# Designing a minibinder against an archaeal YbhB/YbcL family protein

The site on this archaeal YbhB/YbcL family Raf kinase inhibitor-like protein poses a mixed chemical problem. It is built mostly from loops, where prolines, other nonpolar side chains and exposed backbone lie among acidic and basic groups. A helical binder, here 64 residues long, has to cover the nonpolar surface while accommodating the polar groups around it.

Target sequence: MKLEAPDLADKSGFMKKEYTVDGADVSPELTWSDVPAGTKSFALWVHDPDAPDPKKPLRDWKHWIIVNIPATARKIPKGGTIGEEIPNDGGGKEYGGPSPPIGVHRYFFKLYALNVDKLAGVTKDTFMKKVEPYKIAEAEIMAKYGRK

Starting binder: DKEKEKEIKELDKFQEELFKIIKKDPSKETIRKLLKIFKKKAKKFPYQPERLIQIEEILEMHLP

Predicted structure:
């Protein structure tokens, strides 16, 4: 399975300002392909393991969490949503872009193909525990972002 | 959005002042005072919830 976000980052792998709090804070377009047979749904999360400081990380900041993406889906449009967004660390359900106070952080966009139609009762803290039993493929992209 | 851009610039200045003080390795009492000042001023930055939480976490690293 392959995950792509062709407009997310510049040539050096830094996230474009548009997708961050320093710009429009809009979700990037995501596309995927090579979906395995038996896929019944997808789950996505966007997370930063380098918060608050990559030299002294304390937590894995959840920027965006989506479950129950239809098995027929191959795209999340820019600024759009699909499936069921759940509460993240930004205080809501919507995409919240990078806003690191210090250092250059890594922002992982990770897609899972699942052999179940629907997950129930998923939270930001149980996401992996709920996904792992049904995972049949995964794909990942990473963009960096830092202030100054 | 001019209001958000102004807010970012103001928070940049405030954060720079905080980090200059922290760099001097101040007492725990000073860190607690900085946390109180930060929490009051943080209400002025509604567009920066992630950044504010992470700045607070950095300040709290200097407490036992």
């Amino acid at each position: 399975m392959k995950l792509e976000a062709p407009d997310l980052a510049d040539k050096s792998g830094f996230m474009k300002k548009e997708y961050t709090v320093d710009g429009a804070d809009v979700s990037p377009e995501l596309t995927w392909s090579d979906v395995p047979a038996g896929t019944k749904s997808f789950a996505l999360w966007v997370h930063d393991p380098d918060a608050p400081d990559p030299k002294k990380p304390l937590r894995d900041w959840k920027h965006w969490i989506i479950v129950n993406i239809p098995a027929t889906a191959r795209k999340i449009p820019k600024g759009g949503t699909i499936g069921e967004e759940i509460p993240n660390d930004g205080g809501g359900k919507e995409y919240g872009g990078p806003s690191p106070p210090i250092g250059v952080h890594r922002y992982f966009f990770k897609l899972y193909a699942l052999n179940v139609d629907k997950l129930a009762g998923v939270t930001k803290d149980t996401f992996m525990k709920k996904v792992e039993p049904y995972k049949i493929a995964e794909a990942e992209i990473m963009a960096k972002y830092g202030r100054k | 959005d001019k209001e958000k851009e102004k807010e970012i610039k103001e928070l940049d200045k405030f954060q720079e002042e905080l980090f200059k003080i922290i760099k001097k390795d101040p007492s725990k009492e000073t860190i607690r005072k900085l946390l109180k000042i930060f929490k009051k001023k943080a209400k002025k930055f509604p567009y920066q919830p992630e950044r504010l939480i992470q700045i607070e976490e950095i300040l709290e690293m200097h407490l036992p």

All structures and outcomes here are computed, and none has been checked by experiment. Each variant is built on and compared with the reference, meaning the best design up to that point.

## 1. Gln15Trp

Binder Gln15, in helix 1, rests against target Pro101 and hydrogen-bonds to its backbone. With tryptophan here, predicted affinity falls sharply. No reliable pose emerges, probably because the bulky ring cannot reproduce the amide's hydrogen bond in the same space.

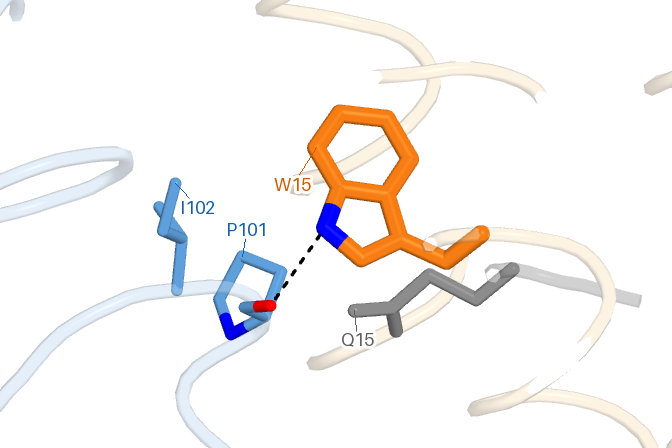
Gln15Trp beside target Pro101 and Ile102, with the old side chain in gray, the new one in orange and target residues in blue. Each close-up shows one of several predicted models, with close polar atoms joined by dashes; a bond that most other predictions lack is treated as absent in the text.

## 2. Lys4Glu, Phe19Tyr and Arg51Phe

In helix 1, binder Lys4 contacts target Val21 and hydrogen-bonds to the backbone of Val21 and Gly23, while binder Phe19 touches target Ile102. Binder Arg51, in helix 3, lies against target Pro101 and Arg147. The variant is predicted to bind far worse. Its placement is uncertain, and the substitutions cannot be judged separately.

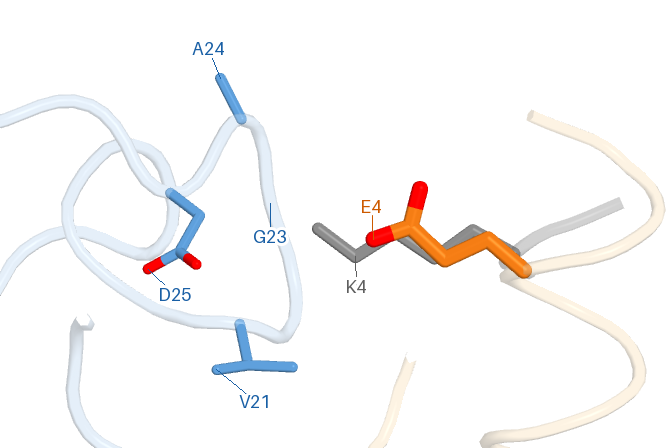
Lys4Glu near target Val21, Gly23 and Asp25, with the variant laid onto the earlier design's pose.

## 3. Glu50Gln

Binder Glu50, in helix 3, sits against target Trp61 and Ser99 and hydrogen-bonds to the Ser99 backbone. The modelled interface improves with glutamine, and this variant becomes the reference. Gln50 keeps those contacts and adds a hydrogen bond to the backbone of target Gly97. The likely advantage is that an amide can donate to backbone carbonyls, which a carboxylate cannot.

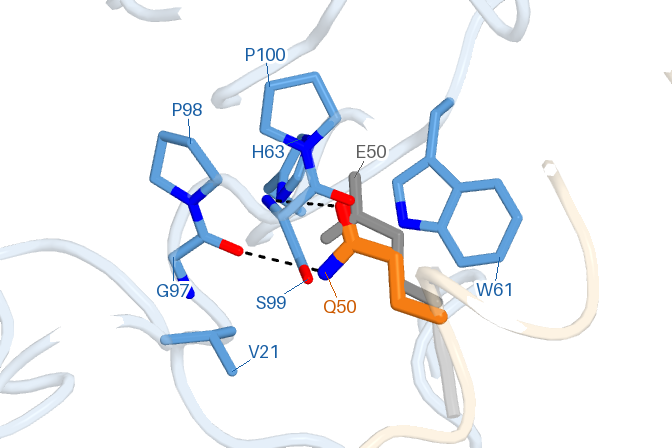
Glu50Gln among target Trp61, Gly97 and Ser99.

## 4. Arg51Gln

Binder Arg51 leans on target Pro101 but also brings its positive charge close to target Arg147. On substituting glutamine, predicted affinity decreases steeply. The complex has no dependable pose, suggesting that arginine supplies something that outweighs any repulsion.

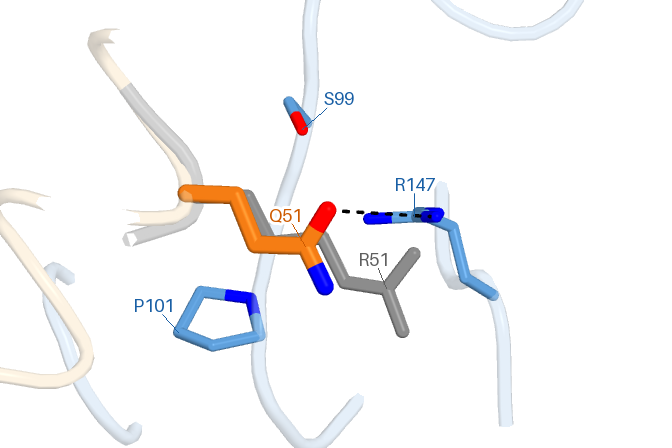
Arg51Gln near target Ser99, Pro101 and Arg147.

## 5. Gln54Trp

Binder Gln54, in helix 3, nestles among target Pro52, Trp61 and Pro101. The tryptophan variant is expected to be a much weaker binder. It cannot be placed with confidence. Although these surroundings are largely nonpolar, a rigid double ring is probably too large for them.

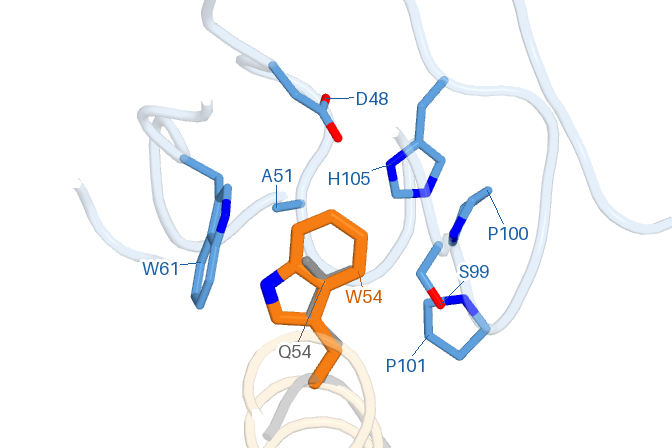
Gln54Trp among target Ala51, Trp61 and Pro101.

## 6. Ile8Asn

Binder Ile8, in helix 1, only grazes target Asp22 and Arg147. With asparagine, the modelled interface deteriorates severely and no trustworthy pose remains. Such light contacts do not explain the loss. Asparagine is a poor helix former, so it may unsettle the binder itself.

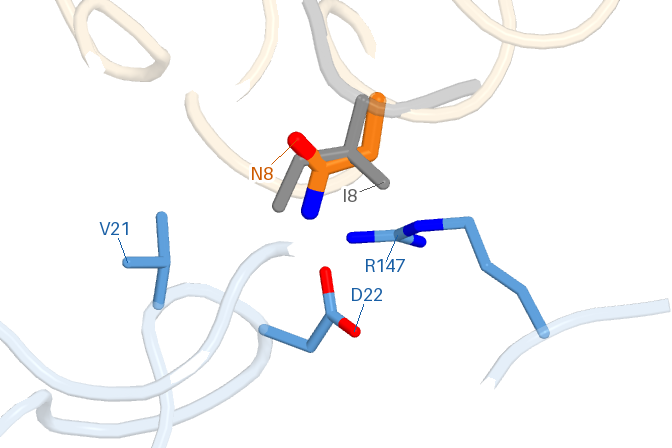
Ile8Asn near target Val21, Asp22 and Arg147.

## 7. Tyr47Glu

Binder Tyr47 sits in a loop and just brushes target Val21. Predicted affinity is essentially unchanged with glutamate, and the reference keeps tyrosine. Glu47 makes the same marginal contact, so the position probably contributes little to the interface.

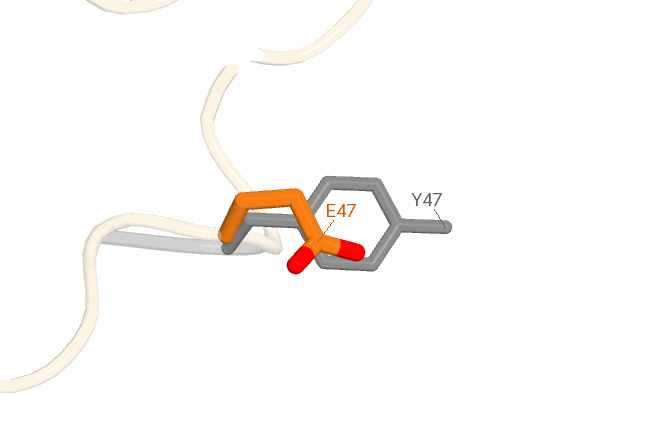
Tyr47Glu, with no target residue close enough to be drawn.

## 8. Gln48Asn, Gln54Asn and Ile58Leu

Binder Gln48, in a loop, lightly touches target Val21 and Ser99. In helix 3, binder Gln54 and Ile58 both meet target Pro52 and Pro101, and Gln54 also meets Trp61. Predicted affinity falls a long way, leaving no convincing pose. Shortening or reshaping side chains could loosen the fit against the prolines, but no single substitution can be blamed.

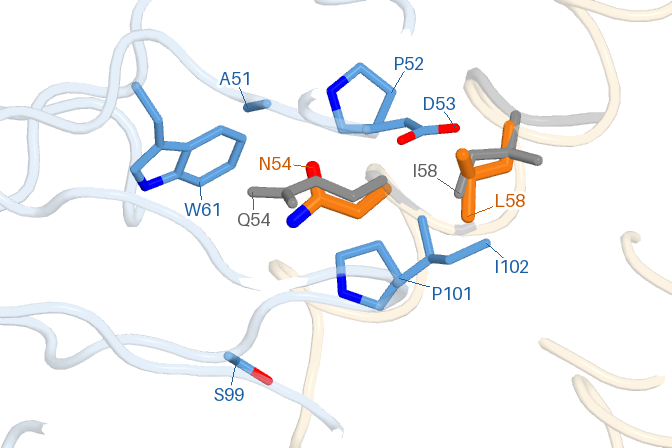
Gln54Asn and Ile58Leu near target Pro52, Trp61 and Pro101.

## 9. Arg51Met

Methionine offers a long, uncharged replacement for binder Arg51, which lies against target Pro101 and Arg147. This variant is predicted to bind much worse, with no settled pose. Since glutamine fares similarly, neither a neutral polar chain nor a nonpolar one seems sufficient. Arginine's reach or its guanidinium group may be needed.

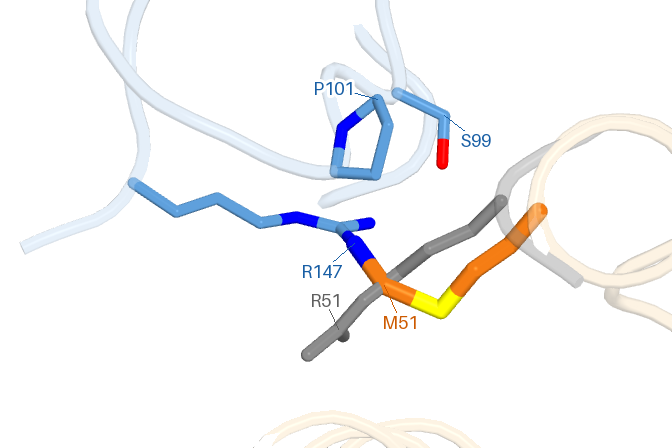
Arg51Met beside target Ser99, Pro101 and Arg147.

## 10. Gln54Glu

Glutamate preserves the shape of binder Gln54, which fits among target Pro52, Trp61 and Pro101, but adds a charge. Predicted affinity decreases greatly. Glu54 keeps the packing, yet its carboxylate lies near target Asp48, and binder Gln50 loses its hydrogen bonds to the backbone of target Gly97 and Ser99. Repulsion and the cost of burying a charge probably disturb this whole patch.

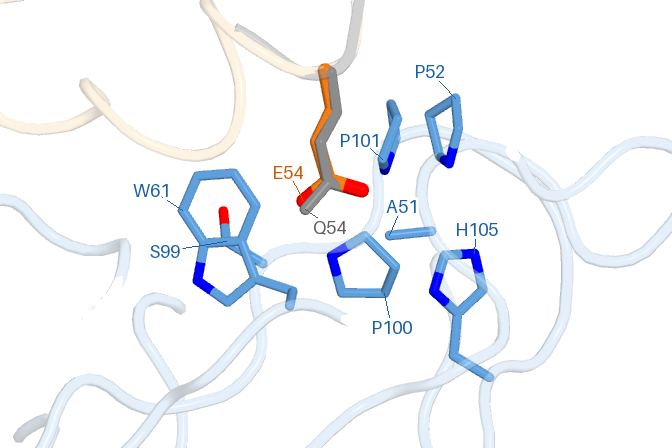
Gln54Glu among target Pro52, Trp61 and Pro101.

## 11. Ile53Phe

Binder Ile53, in helix 3, lies against target Trp61. With phenylalanine the design is predicted to bind about as well, and isoleucine stays. Phe53 touches both Trp61 and Arg59 of the target, and binder Glu57 also gains packing against Arg59. There appears to be room for a larger nonpolar group, though the extra contact brings no clear benefit.

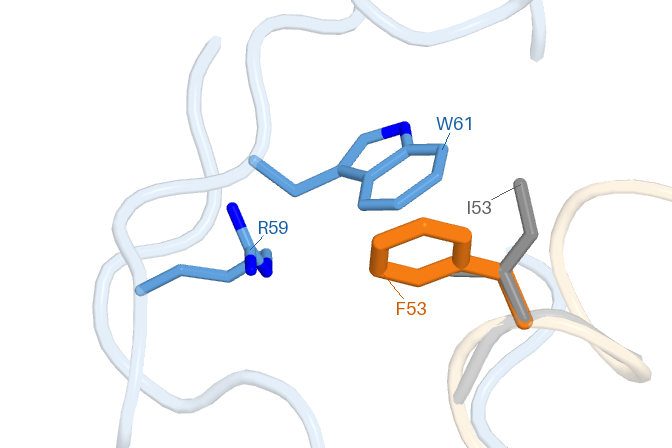
Ile53Phe beside target Arg59 and Trp61.

## 12. Gln50Ser

Binder Gln50 contacts target Trp61 and Ser99 and hydrogen-bonds to the backbone of target Gly97 and Ser99. The serine variant is expected to be a weaker binder. Ser50 retains only the contact with Trp61. Its hydroxyl can donate a hydrogen bond, but the side chain is probably too short to reach the loop.

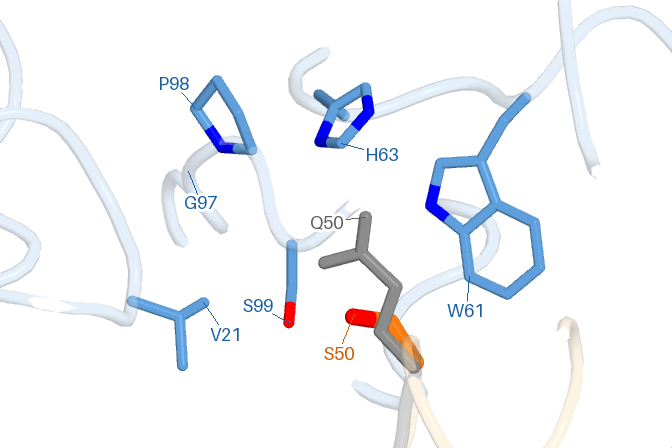
Gln50Ser near target Trp61, Gly97 and Ser99.

## 13. Gln54Met

Methionine replaces the polar amide of binder Gln54, in the space bounded by target Pro52, Trp61 and Pro101. Predicted affinity rises, and Met54 is carried forward in the new reference. It keeps those neighbors and also reaches target Ala51. Together with the tryptophan and glutamate results, this suggests a pocket suited to a flexible, nonpolar side chain of moderate size.

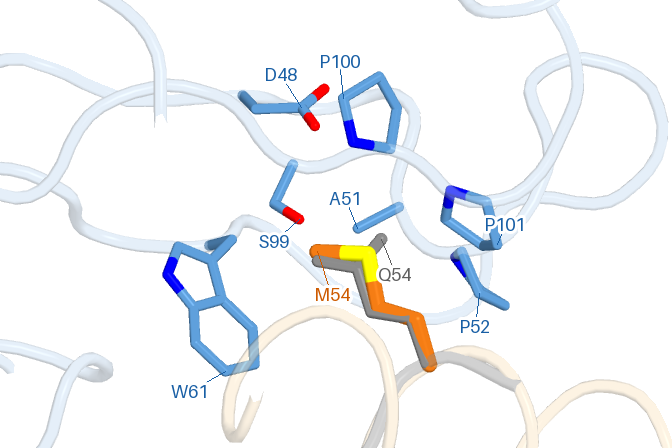
Gln54Met among target Ala51, Pro52, Trp61 and Pro101.

## 14. Lys4Glu, Ile53Met and Ile55Leu

Binder Lys4 touches target Val21 and hydrogen-bonds to the backbone of Val21 and Gly23. In helix 3, binder Ile53 meets target Trp61, and binder Ile55 skims target Pro101. The modelled interface deteriorates badly, and no credible pose is found. Glutamate cannot donate lysine's hydrogen bonds, and Lys4Glu also appears in variant 2, but neither variant isolates its effect.

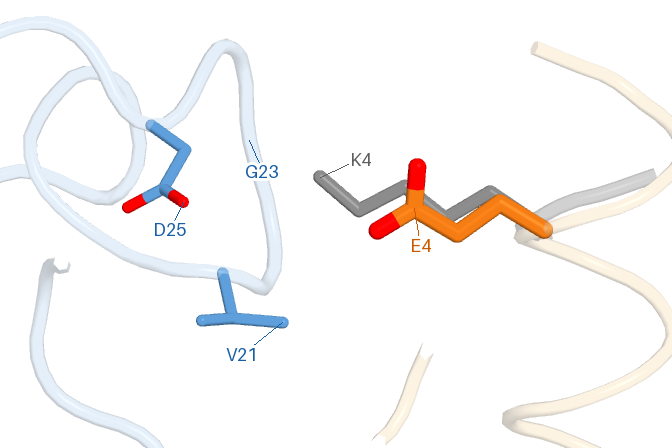
Lys4Glu near target Val21, Gly23 and Asp25.

## 15. Met61Glu

Binder Met61, toward the end of helix 3, covers target Pro52, Lys56 and Leu58. With glutamate, predicted affinity decreases. Glu61 forms a salt bridge with Lys56 and still touches Leu58, but both it and binder Glu57 lose contact with target Pro52. The ion pair apparently does not repay the lost nonpolar packing.

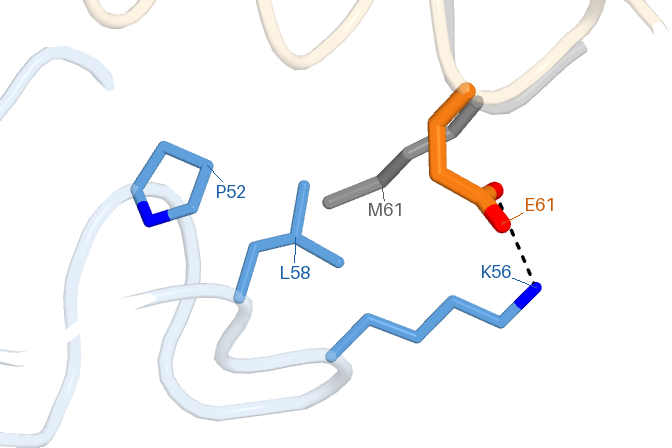
Met61Glu beside target Pro52, Lys56 and Leu58.

## 16. Phe19Tyr, Tyr47Leu and Met61Trp

Binder Phe19 contacts target Ile102, binder Tyr47 hardly reaches target Val21, and binder Met61 rests on target Pro52, Lys56 and Leu58. This combination is expected to be a far weaker binder, and its pose is unresolved. Crowding by the tryptophan or an awkwardly placed hydroxyl on Tyr19 could contribute, though neither is tested alone.

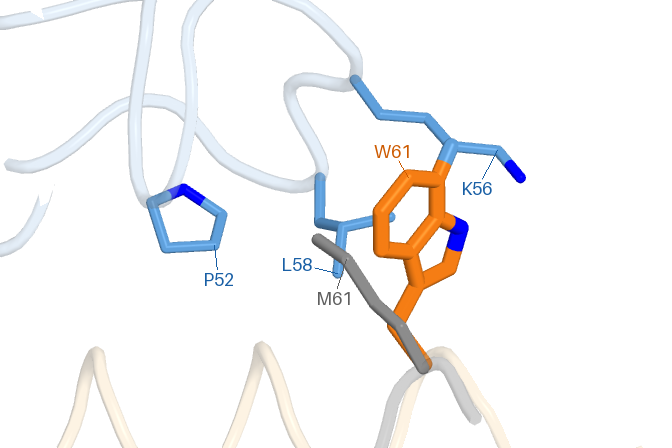
Met61Trp beside target Pro52, Lys56 and Leu58.

## 17. Arg51Gly

Glycine removes the whole side chain of binder Arg51, which contacts target Pro101 and Arg147. Predicted affinity falls drastically, with no reliable placement on the target. Glycine may weaken the helix, but glutamine and methionine also give large losses, so the missing arginine is the likelier common cause.

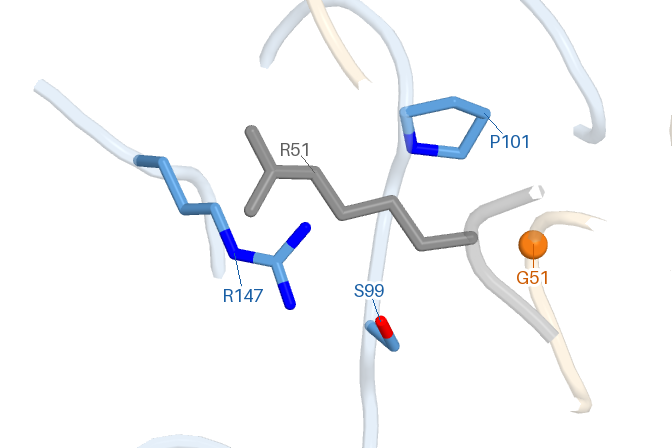
Arg51Gly near target Ser99, Pro101 and Arg147.

## 18. Ile8Leu, Asp12Glu and Glu57Asp

In the current reference, binder Ile8 grazes target Val21 and Asp22, and binder Asp12, also in helix 1, only brushes target Arg147. Binder Glu57, in helix 3, touches target Pro52 and forms a salt bridge with Arg59. Predicted affinity increases, and all three substitutions are kept.

Leu8 now packs against target Val21 and Asp22. The longer Glu12 forms a salt bridge with target Arg147, despite approaching the like charge of Asp22. Asp57 preserves glutamate's contacts and adds target Leu58. Elsewhere, binder Arg51 gains hydrogen bonds to the backbone and side chain of target Ser99, while binder Lys4 loses its contacts with target Val21 and Gly23. The gain may reflect a small reseating of the binder and cannot be assigned to one substitution.

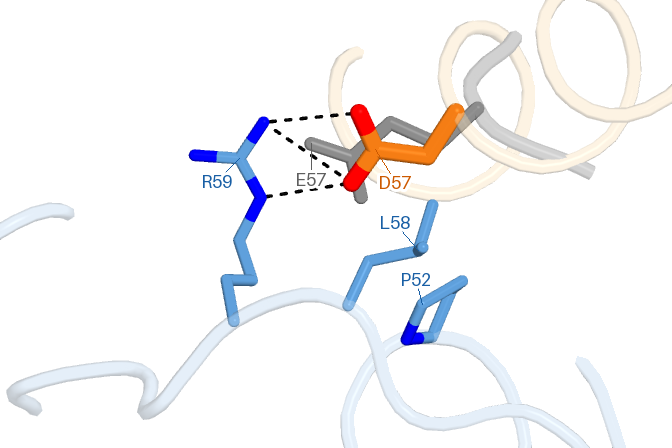
Glu57Asp beside target Pro52, Leu58 and Arg59.

## The best design

Variant 18 is the best overall, carrying Ile8Leu, Asp12Glu, Glu50Gln, Gln54Met and Glu57Asp. It has a confidently modelled interface and is predicted to bind far better than the starting design.

Final binder: DKEKEKELKELEKFQEELFKIIKKDPSKETIRKLLKIFKKKAKKFPYQPQRLIMIEDILEMHLP

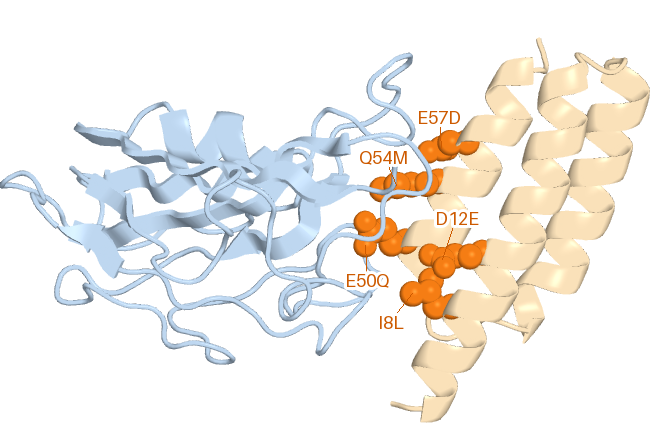
The final complex, with the target in pale blue, the binder in pale orange and the side chains that differ from the start as orange spheres.

## What the predictions favor

Helix 3 carries most of the interface. The predictions favor flexible, nonpolar methionine at binder position 54, among target Ala51, Pro52, Trp61 and Pro101. Binder Ile58 and Met61 extend this nonpolar cover over target Pro52, while position 53 accepts isoleucine or phenylalanine against target Trp61.

The polar contacts appear to need both reach and suitable hydrogen-bonding groups. Glutamine is preferred at binder position 50, facing the backbone of target Gly97 and Ser99, and at 15, facing that of Pro101. Binder Arg51 is worth keeping despite the nearby target Arg147. The best design also pairs binder Glu12 with target Arg147, Asp57 with target Arg59, and Leu8 with target Val21, although these choices are tested only together.

The predictions argue against tryptophan at binder positions 15 and 54, negative charge at 50 and 54, a short side chain at 50, asparagine at 8, and replacing Arg51. They also disfavor trading the nonpolar packing of Met61 for a salt bridge.